# Minibinder design against an MmcQ/YjbR family protein

The target was an MmcQ/YjbR family DNA-binding protein from Bacillota.

Target sequence: MNRNNFINYLQQEYICDVDYPWEKYPDYVVIRRRDNQKWFAGIFAIKGYQLGQDTNEPMDVVNLKCEPDLIPNLIRESGIYPAYHMNKQHWISMDIERYEDIEKLKMLVDMSYRLVGKK

Starting minibinder: MLIGKLKRYNKEDKSSVLVEEVKIDDNGNKFTSPEPAAYNMAILQMLEQLDDEGIEVDSGDYEVEFFDEDGKFLELVRFRHRN

The predicted pose of the binder on its target:
Amino acid sequence: MNRNNFINYLQQEYICDVDYPWEKYPDYVVIRRRDNQKWFAGIFAIKGYQLGQDTNEPMDVVNLKCEPDLIPNLIRESGIYPAYHMNKQHWISMDIERYEDIEKLKMLVDMSYRLVGKK
Amino acid sequence: MLIGKLKRYNKEDKSSVLVEEVKIDDNGNKFTSPEPAAYNMAILQMLEQLDDEGIEVDSGDYEVEFFDEDGKFLELVRFRHRN
Repeated sequence: MNRNNFINYLQQEYICDVDYPWEKYPDYVVIRRRDNQKWFAGIFAIKGYQLGQDTNEPMDVVNLKCEPDLIPNLIRESGIYPAYHMNKQHWISMDIERYEDIEKLKMLVDMSYRLVGKK
Repeated sequence: MLIGKLKRYNKEDKSSVLVEEVKIDDNGNKFTSPEPAAYNMAILQMLEQLDDEGIEVDSGDYEVEFFDEDGKFLELVRFRHRN
């Protein structure tokens, strides 16, 4: 799923706001729950080597909050990585263009949405 | 360890006022290359840490000055926070 389709999916399925916190970096987007303004999906353009891949090709990455118990198994999957420069015990990074299981992606987004509402 | 000085930023006169100084968990990552993505993510991590501590950050324009654990300046990043 490409970046634009993913953002459109979130706007159709959730009551959310699309936020661009960095004026200098318009490719850095956070999707916030409207009820508490906490972000549940962060979309960023990075290079593969920044996630330990053997490439300098650009990739769109989505950061999602995740249950800690699920992360060790999730990061074994192709296209799912320990979070880039965030708490790896609570966040994952996903290459959503290469990740093939769309229903699992939707489930992981729903988990992130619920988790950022807790506490 | 990464040190962030979070400052409320005034776009009109380019002044800033310190709000919080945060010891940002860098999750074992080294800031040896000034990648914009790394510092943008560090801002989100910083905000998560403040939220976990119950410290509210008002909506507005901000800047963060980043320092290493030896006090060496690394980078300055500006962003808009929405709360």

Nothing was tested at the bench, so all structures and effects on binding are model predictions.

## Binder strand and loops near target R32 and H85

The first step, A42->Y + R82->F, ranked lower than the starting design, which remained the parent. In the binder's first helix, Y42 gained a hydrogen bond and packing with target H85. In its C-terminal loop, R82 had formed a salt bridge with target D17 and hydrogen bonds with R32 and Q37, whereas F82 only lay against D19. An aromatic ring probably suited this charged patch poorly, though neither replacement was tried alone.

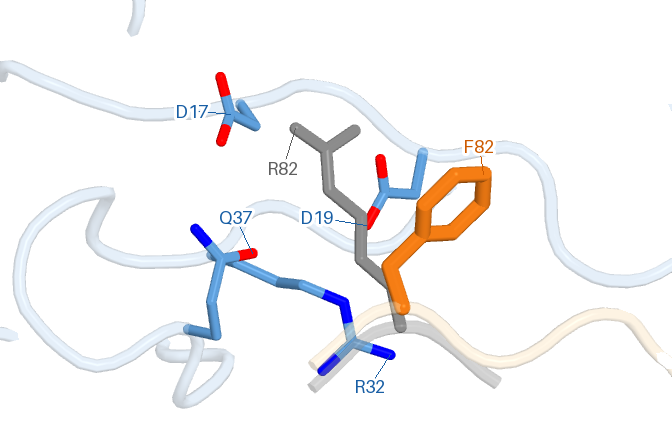
R82->F beside target D17, D19, R32 and Q37, with the old side chain gray, the new one orange and target residues blue. The close-ups each come from a single predicted structure, whose polar contacts are dashed; the text counts only contacts that most of the models share.

F31->Y + R78->K ranked higher and became the parent. Binder loop residue 31 still rested on target H85, and tyrosine added a hydrogen bond to it. Strand residue 78 only grazed target W22 in either form. The new hydroxyl is a plausible source of the gain, but the pair was never separated.

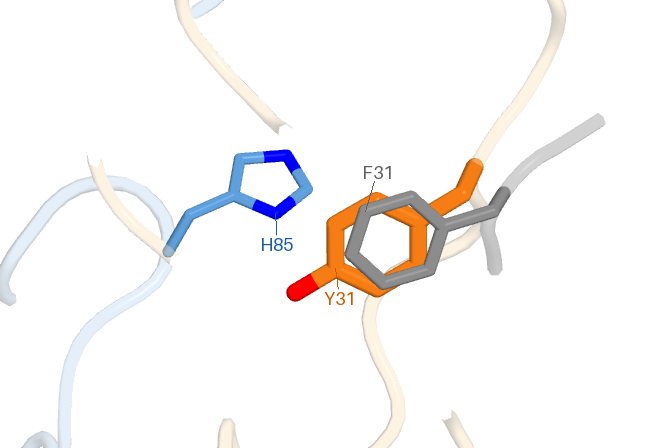
F31->Y next to target H85.

With N27->D + R82->K, computed binding hardly moved, and the parent was kept. Binder loop residue 27 lost its hydrogen bond to the backbone of target K88 but still touched that residue. K82 preserved the positive charge and the packing against target D19 and R32.

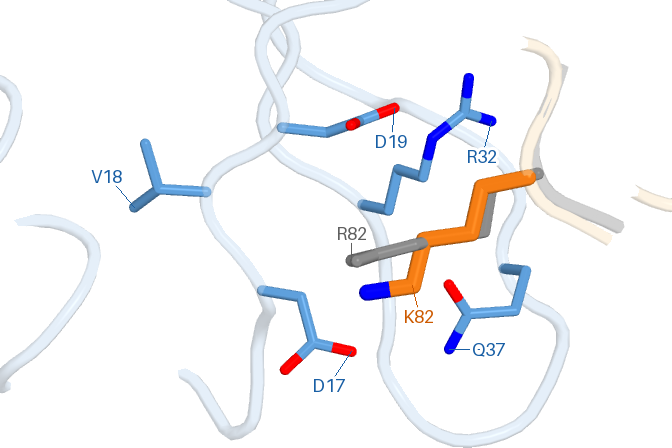
R82->K with target D17, D19, R32 and Q37.

A42->L was predicted to be neutral and was not kept. Like alanine, leucine at this helix position only brushed target H85, so the extra hydrophobic bulk apparently found little to cover.

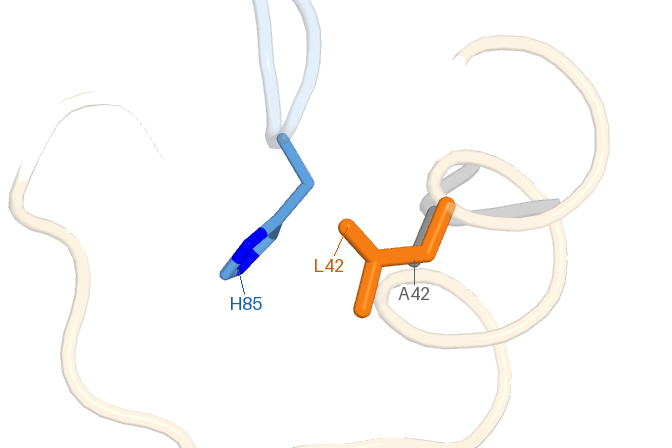
A42->L near target H85.

## The binder helix and its neighboring loop

M41->I strengthened the modelled interaction and was carried forward. Methionine at this helix position had contacted target Y28, F44, Y84 and H85; isoleucine gave up Y28, kept the others and added M86. Binder A37 and L44 also came to rest on target F44. A shorter, branched side chain may have let the helix settle more closely onto this largely aromatic surface.

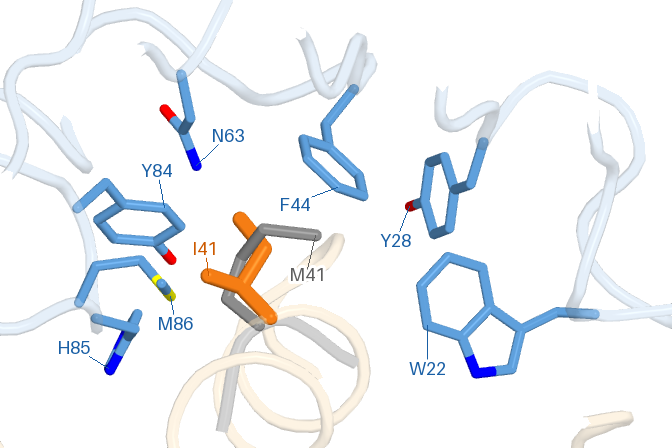
M41->I among target Y28, F44, Y84, H85 and M86.

Computed binding went down with Q45->N, which was dropped. From the binder helix, glutamine had touched target M86 and N87 and hydrogen-bonded to the N87 backbone. Asparagine retained only the M86 contact, probably because its amide, on a chain shorter by a methylene, could no longer reach N87.

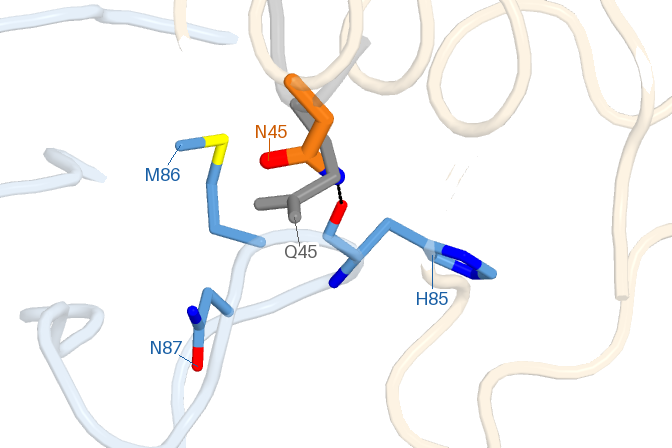
Q45->N beside target H85, M86 and N87.

## Edges of the interface at target D19, K88 and W22

R82->K, this time alone, ranked level with the parent and was not adopted. Arginine's salt bridge to target D17 and hydrogen bonds to R32 and Q37 disappeared, but lysine formed a salt bridge with D19 and still lay along R32. A positive charge near the aspartates seemed to matter more than the exact bonding pattern.

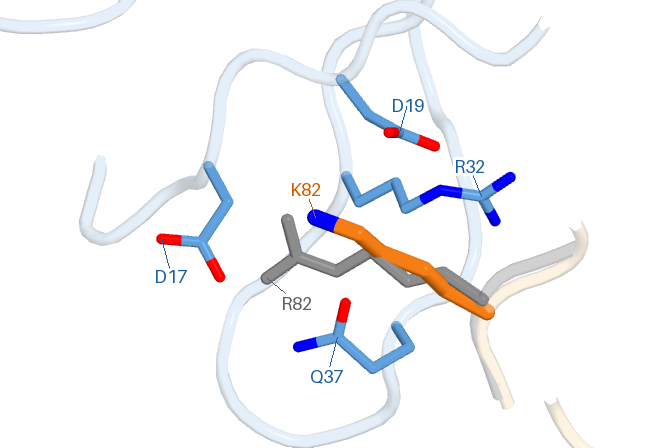
R82->K facing target D17, D19, R32 and Q37.

N29->S + V77->T left the modelled interaction about as strong as before, so the parent stayed. In the binder loop, S29 added hydrogen bonds to target H85 and K88, and nearby D26 formed a salt bridge with K88. Strand residue 77 remained at the fringe of target W22. Binder N27, P36 and A37 each lost contact with part of the target, which may have offset the new bonds.

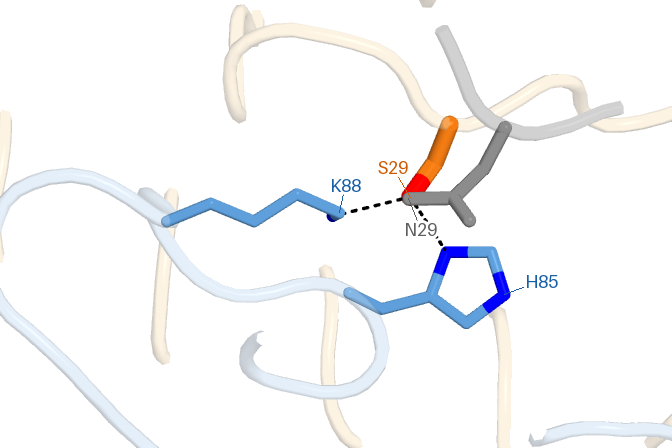
N29->S with target H85 and K88.

I43->F was predicted to be strongly deleterious and was discarded. Isoleucine at this helix position had scarcely met target W22, while phenylalanine packed against it. Binder A37 lost target F44, and P36 lost its backbone hydrogen bond to Q50. The ring may have displaced the helix, but the same losses occurred harmlessly in the previous step, so the contacts do not explain the size of the drop.

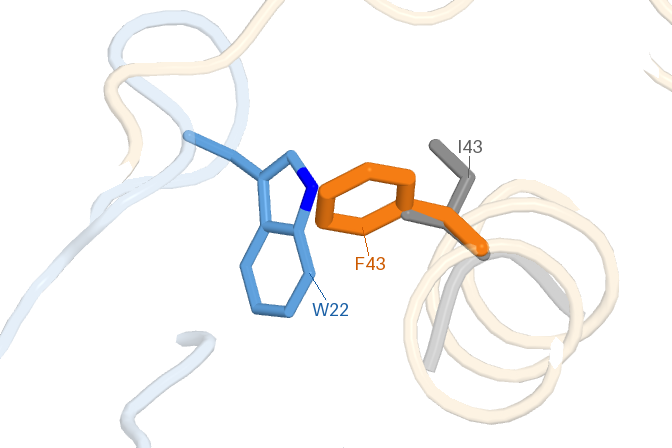
I43->F next to target W22.

Computed binding went up with N29->D, giving a new parent. Asparagine in this binder loop had simply rested on target H85. Aspartate kept that contact, hydrogen-bonded to the H85 backbone and formed a salt bridge with K88. As the two side chains are nearly the same size, the gain probably came from placing a negative charge here, close to the lysine.

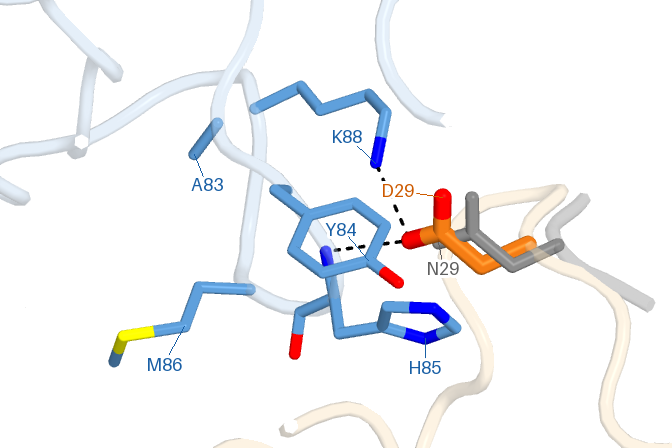
N29->D alongside target Y84, H85, M86 and K88.

## The helix face and the approach to target Q50

P36->V + Q45->L ranked far lower and was not kept. Proline, in the loop leading into the binder helix, had touched target Q50 and made a backbone hydrogen bond to Y84; valine lay against Y25 instead. L45 reached target M86 and N87 but could not supply glutamine's hydrogen bond, which the shorter asparagine had also lost. A less rigid loop, the missing bond or both could have been responsible.

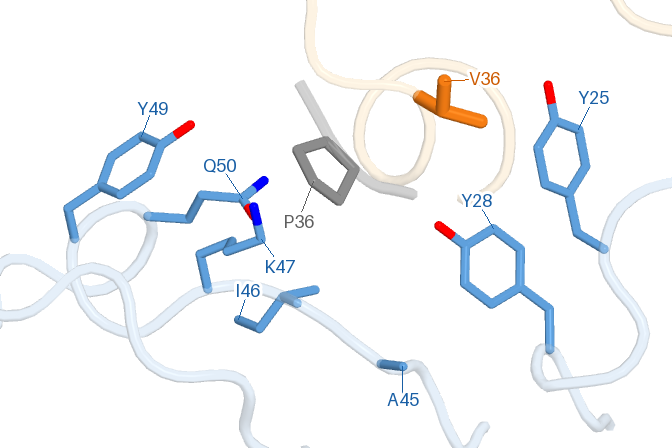
P36->V near target Y25, Y28, Y49 and Q50.

The modelled interaction became much weaker with E35->R + L44->Y, and the parent stood. Binder loop residue 35 stayed on the margin near target Q50 and Y84. In the helix, L44 had fitted among target W22, V30, W39 and F44; tyrosine gained a hydrogen bond to R32 but lost F44. A large, polar-tipped ring in this hydrophobic pocket is the likelier cause, although the charge reversal at 35 may have contributed.

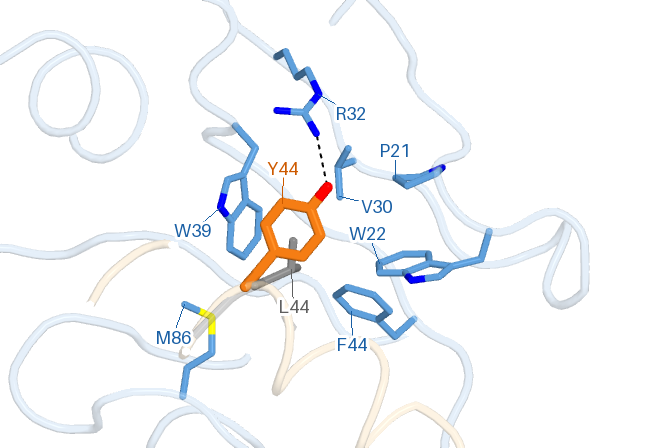
L44->Y among target W22, V30, R32, W39 and F44.

For N40->M + R82->M, computed binding fell sharply, and both replacements were dropped. M40 in the binder helix kept asparagine's contacts with target W22 and Y28 and added Y25. M82 touched only target D19, losing the D17 salt bridge, the Q37 hydrogen bond and the packing on R32. This echoed the phenylalanine result and suggested a need for charge at 82, though both uncharged variants came with another replacement.

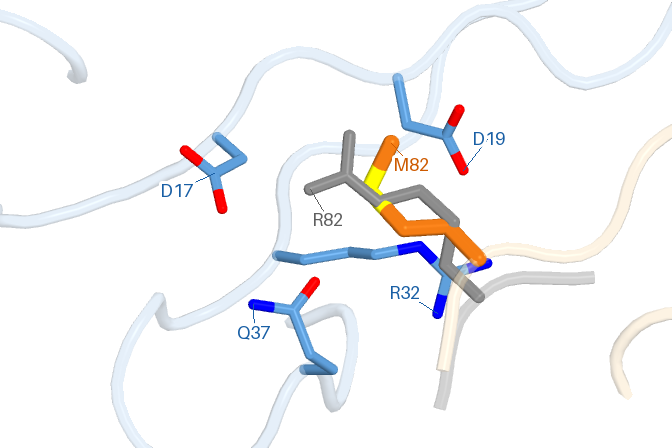
R82->M beside target D17, D19, R32 and Q37.

## Backbone and loop contacts at target P21, Y28 and Y84

R80->K made no appreciable difference to the ranking and was not retained. This binder strand residue held target P21 through a hydrogen bond between the two backbones, which lysine made just as arginine had.

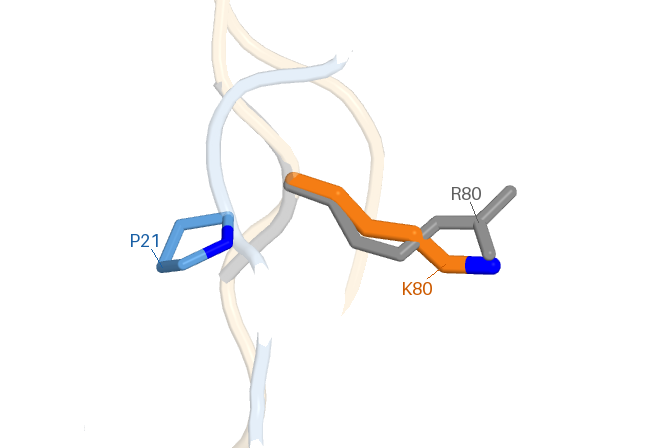
R80->K next to target P21.

E35->V was predicted to be neutral, leaving the parent in place. Both glutamate and valine only skimmed target Q50 and Y84, so the negative charge at this binder loop position appeared dispensable.

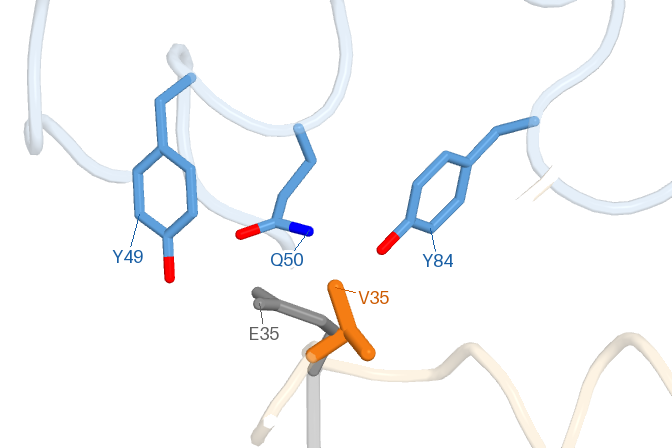
E35->V near target Y49, Q50 and Y84.

D29->N + A37->I weakened the modelled interaction greatly and was discarded. Reverting binder residue 29 removed the salt bridge to target K88 and the hydrogen bond to H85, undoing an earlier gain. Just before the binder helix, I37 added contact with target I46 but lost alanine's backbone hydrogen bond to Y28, and neighboring P36 lost Q50 and Y84. The larger side chain may have pushed the loop out of place, but its share of the drop was not isolated.

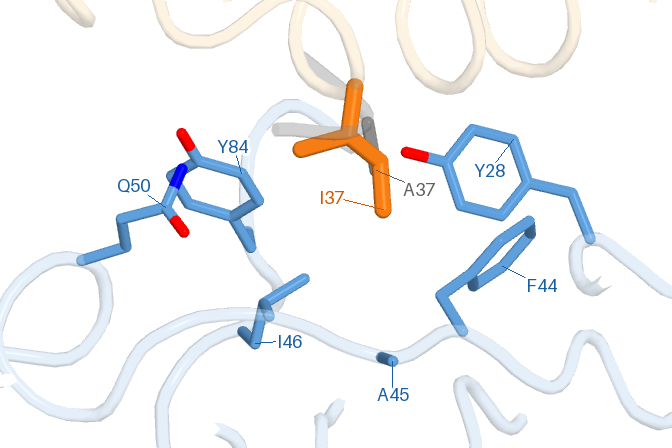
A37->I among target Y28, F44, I46, Q50 and Y84.

## What the target favors

The best design carried N29->D + F31->Y + M41->I + R78->K. It ranked far higher than the start, and its interface was predicted with confidence.

Final minibinder: MLIGKLKRYNKEDKSSVLVEEVKIDDNGDKYTSPEPAAYNIAILQMLEQLDDEGIEVDSGDYEVEFFDEDGKFLELVKFRHRN

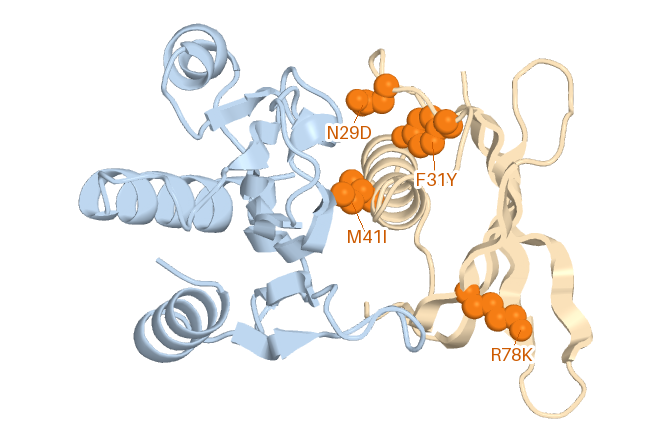
The whole final complex, with the target pale blue, the binder pale orange and side chains that differ from the start as orange spheres.

The predictions favored a binder helix presenting aliphatic side chains to the target's aromatic surface: I41 against target F44, Y84, H85 and M86, and L44 among W22, V30, W39 and F44. Binder P36 and a small A37 led into that helix, with backbone hydrogen bonds to target Y84 and Y28.

Around this core, the models preferred well-placed polar groups on the binder. These were aspartate at 29 for target H85 and K88, glutamine at 45 to reach the N87 backbone, and probably tyrosine at 31 for H85. Either arginine or lysine served at 82, near target D17 and D19, and at 80, which bonded through its backbone. Binder F79 on target P21 and W22, E48 on W91 and D51 paired with K38 also contributed contacts but were never varied.

The clearest things to avoid, by prediction, were phenylalanine at binder position 43 and a shortened amide at 45. Evidence from paired replacements also argued against tyrosine at 44, bulk at 37, loss of proline at 36 and an uncharged residue at 82. Valine at 35 and leucine at 42, both on the margin, brought no computed benefit.